Antibody Fv variants against UPF0122 protein FN1394

Target, UPF0122 protein FN1394 from Fusobacterium nucleatum subsp. nucleatum: MILDEFVEIANLLEIYSSLLSEKQKEYLEDHFENDLSLSEIAKNNNVSRQAIYDNIKRGVALLYDYEDKLKFYQMKKNIRKELVDLKEDFTKENLEKIIENLL

Starting Fv, with the heavy and light chains each numbered sequentially: VH: EVQLVQSGAEVKKPGSSVKVSCKASGGTFSHYPISWVRQAPGQGLEWMGGIDLADGAANYAQKFQGRVTITADESTSTAYMELSSLRSEDTAVYYCARGNLFFGGSDIWGQGTLVTVSS VL: NFMLTQPHSVSESPGKTVTISCTRSSGSIRDNFVYWYQQRPGSAPTTVIYRNNKRPSGVPDRFSGSIDSSSNSASLTISGLKTEDEADYYCQSDGDGIASLVFGGGTKLTVL

Folding the sequences together gives this model.
């Protein structure tokens, strides 16, 4: 199964949006969270579709770069998995293992 | 799971047109572009054009300028590629592929549609 | 407006390692992601590497991808070569505009 890149970018945006410029954040949210097409975003902002495409592409590249360096999304997924597993077998030993892995 | 299912093989005469369909099942149709890629017998992969399914914006390779039209119908989750003024050199397998709008590539390929152009 | 150049063919014995190169003619190989496709005779291409070095689910870890800025190239490496790996391999990067793809010329891998 190929990774669903649209969903991945939306998740990275949720984590890293405050590191983007206000305009980039707005365009990425419009597209990935509010489901607007590039043409609709361009029309709403009175710019060309190409300008929106170029801006969003740069924003996505930043999101991938932030995740490659910081790995907050991967860490969040790992912690969530460990907590879900703890719910299935809730012991002091299993909780202590999670605490050890966090640092 | 996402699949791309293309229309069946076609035999065409020179000068005519062909329209190949590509139906997507699974996933959200409008989130991804569809590219059309052909492969002549014994040859490599050749990009023909593609479309952003969200707004219908299309882009075409210069080689096919004026002969290719790519469209989509969101209500049926189907993309189309129409190639006109067919020549024998257009004999090829035609693929649709789902990609990524900003960083390219293709993650899902249709099964291919053989178009044979003969007199 | 760039080309991707691959060797026409490579061959290697089962169990060995092969590397297929993909050299970009202009602009930086790092400007866009590189994808690799495997195509067996009579079949549609399938993705074996996406975004330079990532494997889709179901692709064995003996397949790996890399990029090299100094030679402006990408590489597909297949270790522990199996006869089932005999196929055509294409590299691909983005072209300009909506959905634009630029493919390498393809490499025929023969497993002796």
């Amino acid at each position: 199964m190929i990774l669903d890149e649209f969903v991945e970018i939306a998740n990275l945006l949720e984590i890293y949006s405050s590191l983007l410029s206000e305009k980039q954040k707005e365009y990425l949210e419009d597209h990935f969270e509010n489901d607007l097409s590039l043409s609709e975003i361009a029309k709403n902002n009175n710019v060309s579709r190409q300008a929106i495409y170029d801006n969003i592409k740069r924003g996505v590249a930043l999101l991938y770069d932030y995740e490659d360096k910081l790995k907050f999304y991967q860490m969040k997924k790992n912690i969530r998995k460990e907590l879900v597993d703890l719910k299935e077998d809730f012991t002091k030993e299993n909780l202590e293992k999670i605490i050890e892995n966090l640092l | 799971e996402v699949q791309l299912v293309q229309s069946g093989a076609e035999v065409k005469k020179p000068g005519s047109s062909v329209k190949v369909s590509c139906k997507a099942s699974g996933g959200t149709f409008s989130h991804y572009p569809i590219s059309w890629v052909r492969q002549a017998p014994g040859q490599g992969l050749e990009w023909m054009g593609g479309i952003d399914l969200a707004d219908g914006a299309a882009n075409y390779a210069q080689k096919f300028q004026g002969r290719v039209t790519i469209t989509a119908d969101e209500s049926t989750s189907t993309a189309y590629m129409e190639l006109s003024s067919l020549r024998s050199e257009d004999t090829a397998v035609y693929y649709c592929a789902r990609g990524n709008l900003f960083f390219g590539g293709s993650d899902i390929w249709g099964q291919g549609t053989l178009v044979t152009v003969s007199s | 407006n760039f080309m991707l150049t691959q060797p026409h063919s490579v061959s290697e014995s089962p169990g060995k390692t092969v590397t297929i190169s993909c050299t970009r003619s202009s602009g930086s190989i790092r400007d866009n992601f590189v994808y690799w496709y495997q195509q067996r005779p009579g079949s549609a291409p399938t993705t074996v590497i996406y975004r330079n070095n990532k494997r889709p689910s179901g692709v064995p870890d003996r397949f790996s991808g890399s990029i090299d800025s100094s030679s402006n190239s990408a590489s597909l490496t297949i270790s522990g070569l199996k006869t089932e790996d005999e196929a055509d391999y294409y590299c691909q990067s983005d072209g300009d505009g909506i959905a634009s793809l630029v493919f390498g010329g393809g490499t025929k891998l023969t497993v002796l």

All structures and binding outcomes below were computational predictions, and none was measured in an assay.

Variant 1. The mutation considered was heavy Y32V, which worsened predicted binding. In the parent, here the starting design, heavy Tyr32 of CDR-H1 hydrogen-bonded to target Asp4 and lay against target Phe6. Valine did neither and only grazed target Ile2. Heavy Thr28 and Phe29 picked up contacts nearby, but heavy His31 lost its packing against target Phe6. A short side chain with no ring or hydroxyl probably could not serve this mixed polar and aromatic patch. The parent was kept.

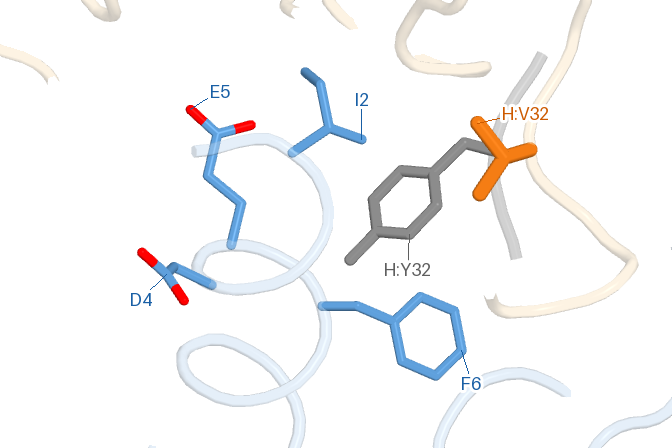
Heavy Y32V, with the old side chain in gray, the new one in orange, and target Ile2, Asp4, Glu5 and Phe6 in blue. In every panel, a dashed line is a polar contact in that particular model; the text counts only contacts that most of the models share.

Variant 2. Applied to the parent, heavy F103T was predicted to benefit binding. Heavy Phe103 of CDR-H3 had rested on target Lys57, Val60 and Ala61. Threonine instead hydrogen-bonded to target Glu5 and touched target Tyr64, while the neighboring heavy Phe102 gained contact with target Val60. The smaller residue may have helped both by offering a hydroxyl to the acid and by leaving room for the adjacent ring. This variant became the parent.

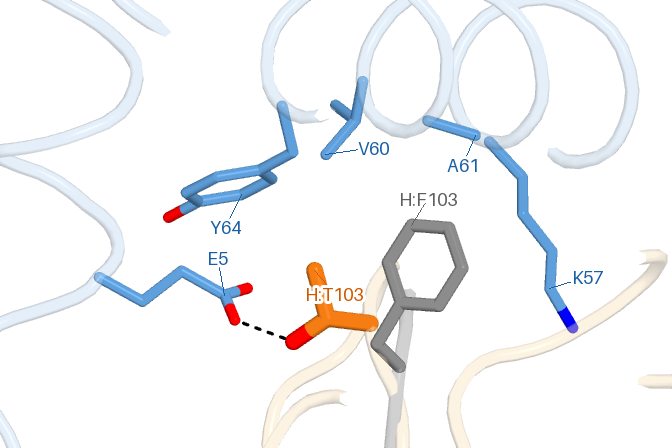
Heavy F103T with target Glu5, Lys57, Val60, Ala61 and Tyr64.

Variant 3. Against the target, the variant combining heavy N100S, light F33Y and light I98E was predicted to perform better than the parent. In CDR-H3, heavy Ser100 hydrogen-bonded to target Glu5, which the parent's asparagine had merely leaned on. In CDR-L3, light Glu98 kept the isoleucine's contact with target Tyr53 and added a salt bridge to target Arg49. In CDR-L1, light Tyr33 only brushed target Ala61 and Tyr64, where phenylalanine had packed against the latter. The new polar contacts were a plausible cause, but no single mutation could be credited. All three were carried forward.

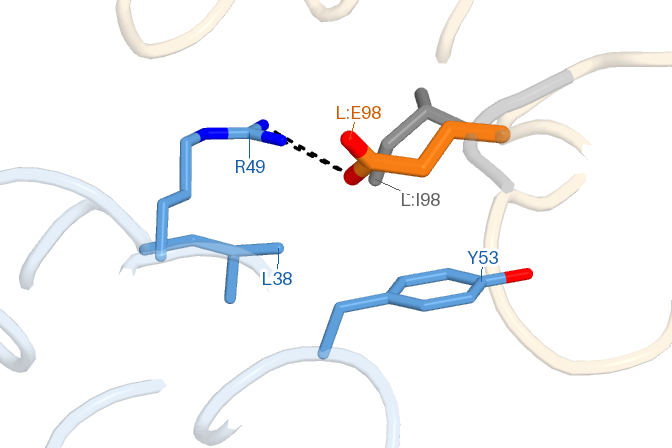
Light I98E with target Leu38, Arg49 and Tyr53.

Variant 4. Next came heavy H31S, which weakened modelled binding relative to the parent. Heavy His31 of CDR-H1 had touched target Phe6 and hydrogen-bonded to Asp35 in a target loop. Serine preserved the first contact but lost the hydrogen bond, presumably because its hydroxyl could not reach as far as the imidazole ring. The mutation was dropped.

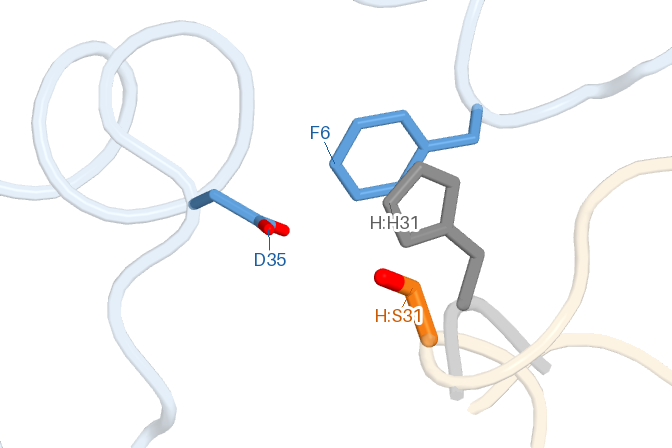
Heavy H31S with target Phe6 and Asp35.

Variant 5. Applied together, heavy H31V, heavy Y32M and light E98R were predicted to be detrimental to binding. Neither heavy Val31 nor light Arg98 held a stable target contact, so the hydrogen bond to target Asp35 and the light chain's salt bridge to target Arg49 disappeared. Heavy Met32 lay against target Ile2 and Phe6 without the tyrosine's hydrogen bonds, and the Fv shifted on the target. Lost polar contacts in CDR-H1 and a positive charge near target Arg49 could each have contributed. The parent stayed.

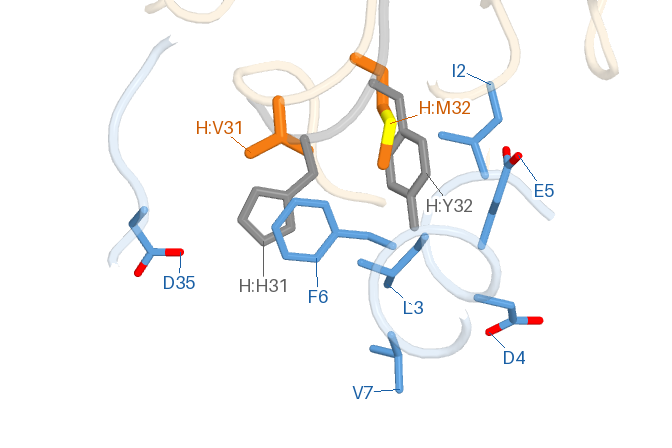
Heavy Y32M and H31V with target Ile2 through Val7 and Asp35.

Variant 6. The variant carrying heavy D55E, heavy L101F and light E98L performed far worse than the parent in the prediction. Heavy Glu55 of CDR-H2 still bonded to target Ser39 and Arg49, but no longer nestled against target Ser37 and Ser39. Heavy Phe101 kept only a backbone hydrogen bond to target Tyr53, and light Leu98 gave up the salt bridge and scarcely reached target Arg49. The binding pose moved, and heavy His31 lost both its contacts. The larger heavy-chain residues may have unseated the Fv, although the three effects could not be separated. None was kept.

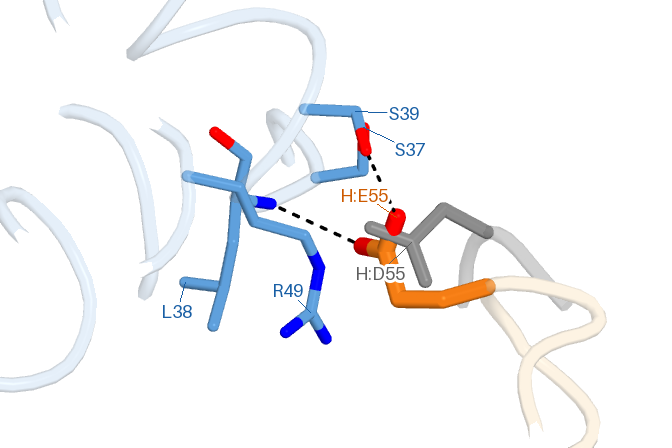
Heavy D55E with target Ser37, Leu38, Ser39 and Arg49.

Variant 7. The next set was heavy H31D, A57T and S100E, which left predicted binding about where it was. Heavy Asp31 stayed on target Phe6 but lost the bond to target Asp35, while heavy Thr57 of CDR-H2 added a hydrogen bond to target Arg49. Heavy Glu100 touched target Ile2 and Glu5, bringing two negative charges close together. Gains and losses may have cancelled, so the result did not show that each mutation was harmless alone. The parent was retained.

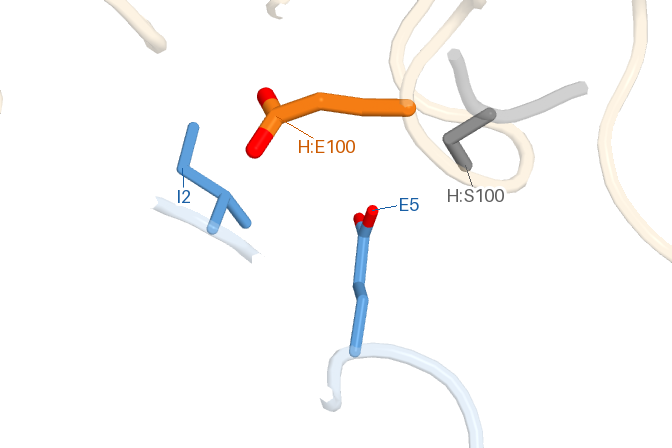
Heavy S100E with target Ile2 and Glu5.

Variant 8. Applied to the parent, heavy L101M was predicted to be neutral for binding. Like leucine, methionine at this CDR-H3 position sat against target Tyr53 and bonded to it through the backbone, although contact with target Leu38 was lost. One flexible hydrophobic side chain apparently stood in well enough for another. The mutation was not adopted.

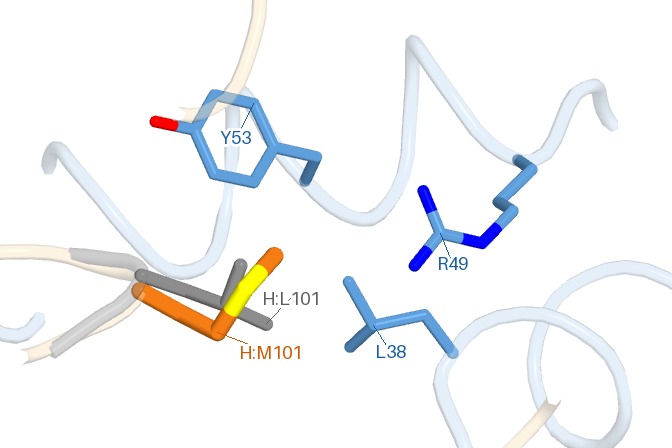
Heavy L101M with target Leu38, Arg49 and Tyr53.

Variant 9. Against the target, the light E98Y variant was computed to perform slightly better than the parent. Tyrosine gave up the salt bridge to target Arg49 and lay across target Leu38 as well as Tyr53. Elsewhere, heavy Ser100 lost its hydrogen bond to target Glu5, and the backbone of heavy Leu101 gained one. Covering nonpolar surface may have been worth a little more than the salt bridge, since heavy Asp52 and Asp55 already paired with that arginine. This variant became the parent.

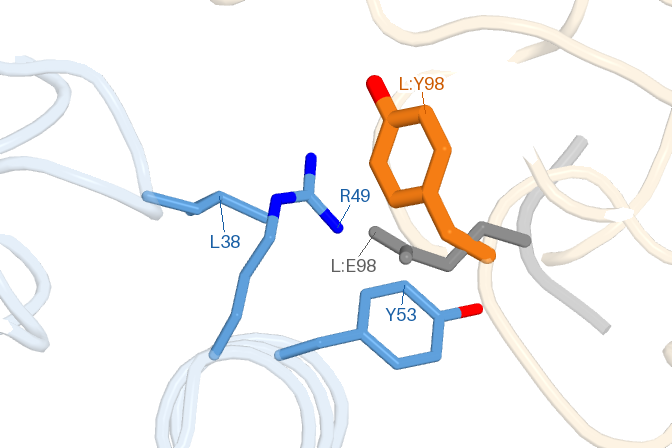
Light E98Y with target Leu38, Arg49 and Tyr53.

Variant 10. The mutation considered next, heavy S106I, left modelled binding essentially unchanged. Neither serine nor isoleucine at this CDR-H3 position made a lasting contact with the target, which probably explained the indifference. New contacts elsewhere with target Met1 and Ile2 came alongside the loss of the hydrogen bond from light Asn32 to target Lys57. The parent was kept.

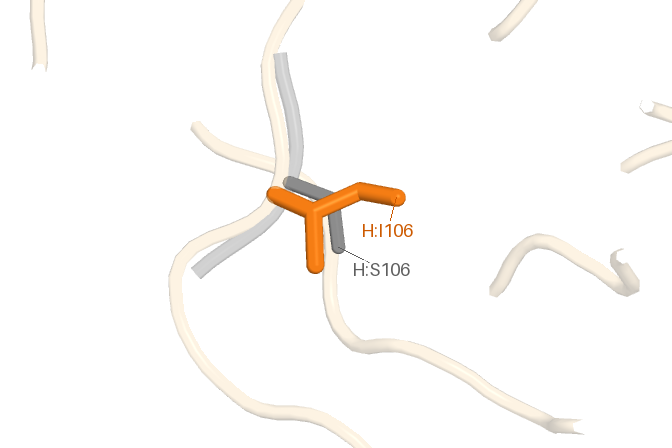
Heavy S106I, with no target residue near enough to be drawn.

Variant 11. Introduced into the parent, heavy L101P was predicted to have a neutral effect on binding. In this parent, heavy Leu101 lay against target Glu5, Phe6 and Ile9, with a backbone hydrogen bond to that glutamate. Proline made only a backbone hydrogen bond to target Tyr53, while heavy Tyr32 settled against target Asp4 and Phe6. The leucine's packing therefore seemed dispensable, or easily made up for by nearby residues. Leucine was retained.

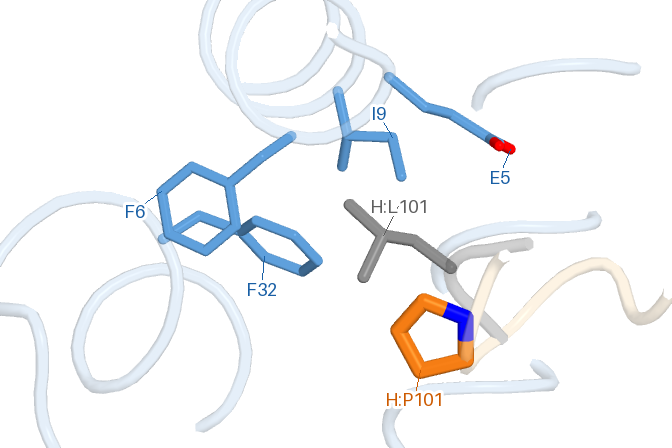
Heavy L101P with target Glu5, Phe6, Ile9 and Phe32.

Variant 12. The heavy F102M variant performed worse than the parent in predicted binding. Heavy Phe102 of CDR-H3 had occupied a pocket formed by the helical target residues His31, Phe32, Leu38, Tyr53, Ile56, Lys57 and Val60. Methionine remained there but no longer reached target His31, Phe32 or Lys57. Hydrophobicity alone was apparently insufficient, and a broad, rigid ring probably filled this partly aromatic pocket better than a thin, flexible chain. The mutation was dropped.

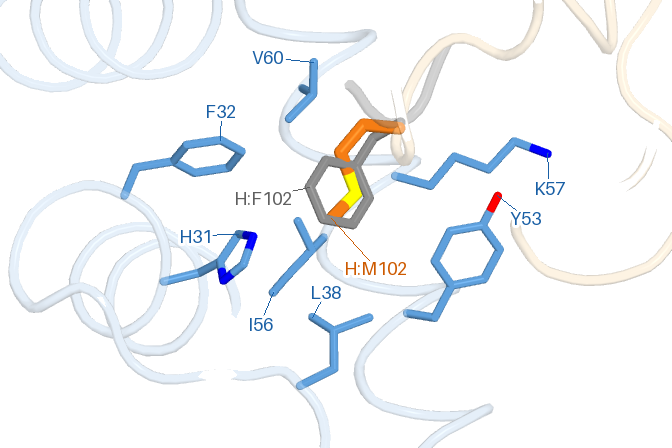
Heavy F102M with target His31, Phe32, Leu38, Tyr53, Ile56, Lys57 and Val60.

Variant 13. Next came light Y33F, a return to the starting residue, which made little difference to predicted binding. Both rings rested on target Ala61, so the hydroxyl appeared to add little. This suggested that the gain in variant 3 had owed more to the other two mutations, although the parent had changed since then. Light Tyr33 stayed.

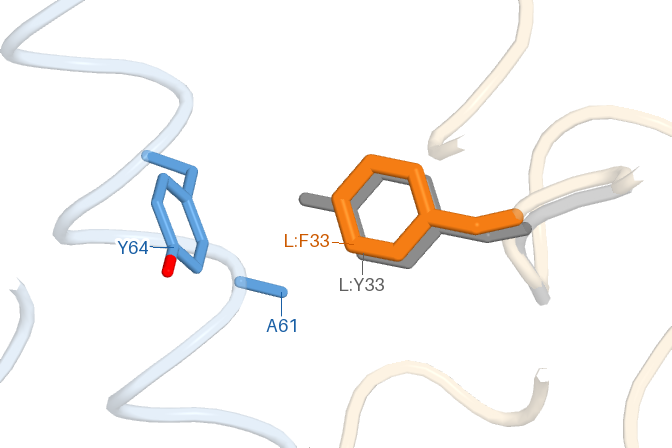
Light Y33F with target Ala61 and Tyr64.

Variant 14. Applied to the parent, heavy D55W was predicted to be neutral for binding. Heavy Asp55 had touched target Ser37, hydrogen-bonded to target Ser39 and formed a salt bridge with target Arg49. Tryptophan instead spread over target Arg49, Gln50 and Tyr53, with a backbone hydrogen bond to the arginine, and heavy Asp52 lost its own salt bridge. The broad indole surface may have roughly repaid the loss of the polar network. The parent was unchanged.

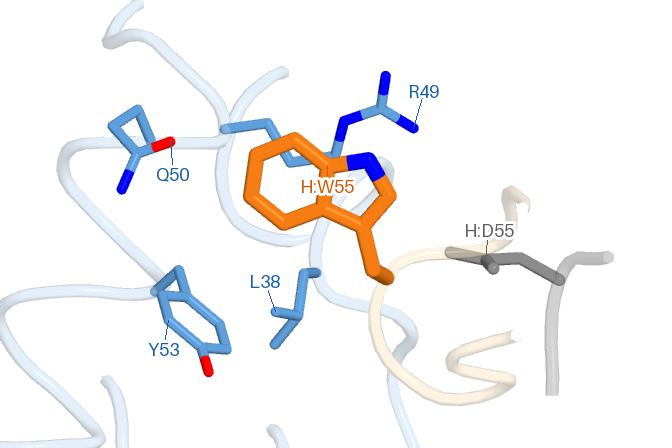
Heavy D55W, with the old binder laid onto the new pose, beside target Leu38, Arg49, Gln50 and Tyr53.

Variant 15. Against the target, the heavy S100R variant was modelled as on par with the parent. Heavy Ser100 had only skimmed target Glu5 in this parent. Arginine lay against that residue but formed no salt bridge despite the opposite charge, and light Asn32 lost its hydrogen bond to target Lys57. Complementary charge without a direct pairing seemed to offer little. Serine was kept.

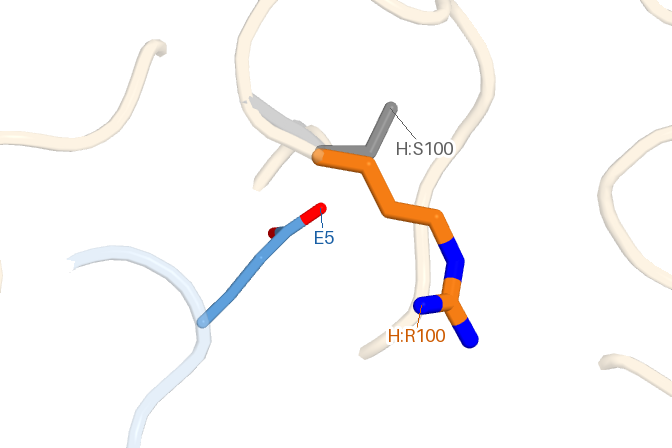
Heavy S100R with target Glu5.

Variant 16. The mutation considered was heavy D107F, which left computed binding about the same. Heavy Asp107 of CDR-H3 had sat close to the like charge of target Glu5. Phenylalanine removed that pairing and touched target Ile2, while light Asn32 again lost its bond to target Lys57. The local changes looked favorable, and the contacts did not clearly explain the lack of a gain. The mutation was not carried forward.

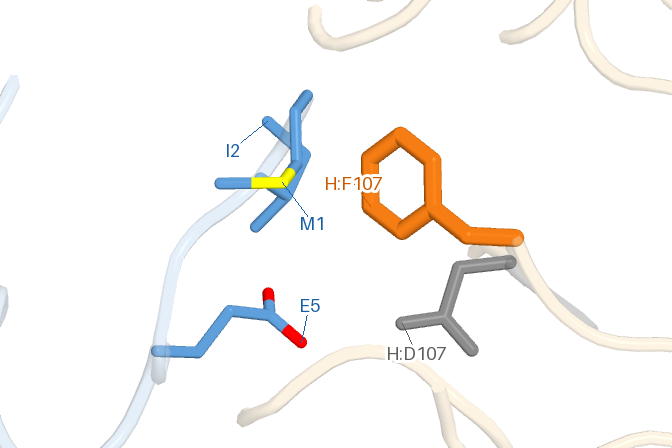
Heavy D107F with target Met1, Ile2 and Glu5.

The best design overall was variant 9, which differed from the start by heavy N100S and F103T and light F33Y and I98Y. Its predicted binding was far better than that of the starting Fv, and its interface was modelled with confidence.

Final Fv: VH: EVQLVQSGAEVKKPGSSVKVSCKASGGTFSHYPISWVRQAPGQGLEWMGGIDLADGAANYAQKFQGRVTITADESTSTAYMELSSLRSEDTAVYYCARGSLFTGGSDIWGQGTLVTVSS VL: NFMLTQPHSVSESPGKTVTISCTRSSGSIRDNYVYWYQQRPGSAPTTVIYRNNKRPSGVPDRFSGSIDSSSNSASLTISGLKTEDEADYYCQSDGDGYASLVFGGGTKLTVL

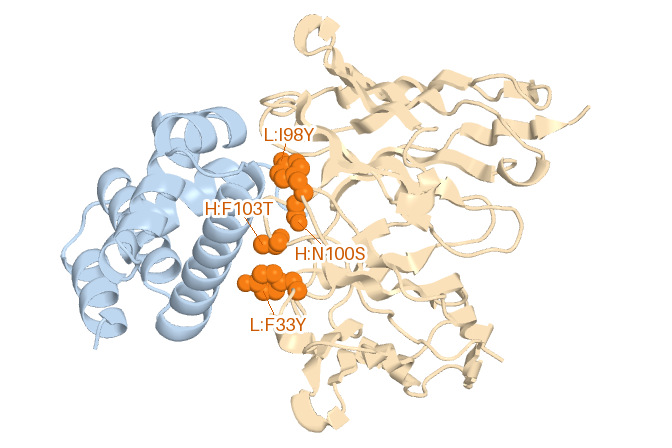
The whole final complex, with the target in pale blue, the Fv in pale orange and the side chains that differ from the start as orange spheres.

The predictions favored an interface built around an aromatic ring at heavy 102, seated in the pocket lined by target Phe32, Leu38, Tyr53, Ile56 and Val60. Beside it, heavy 103 did better as a small, polar threonine than as a second phenylalanine. In CDR-H1, they favored heavy His31 and Tyr32, whose rings could both pack and hydrogen-bond around target Glu5, Phe6 and Asp35. At light 98, a tyrosine covering target Leu38 and Tyr53 had a slight edge over glutamate. Heavy Asp52 and Asp55 supplied acidic partners for target Arg49, although tryptophan at heavy 55 did about as well. Light Asp94 and Lys54 formed salt bridges with target Lys57 and Asp68, respectively, but were never varied.

Predicted binding tolerated the single mutations tried at heavy 100, 101, 106 and 107 and at light 33. The changes to avoid were replacing the heavy Phe102 ring with a flexible chain and shortening heavy His31 or Tyr32 at the cost of their hydrogen bonds. The predictions also disfavored both combinations that shifted the pose, above all heavy D55E and L101F with light E98L.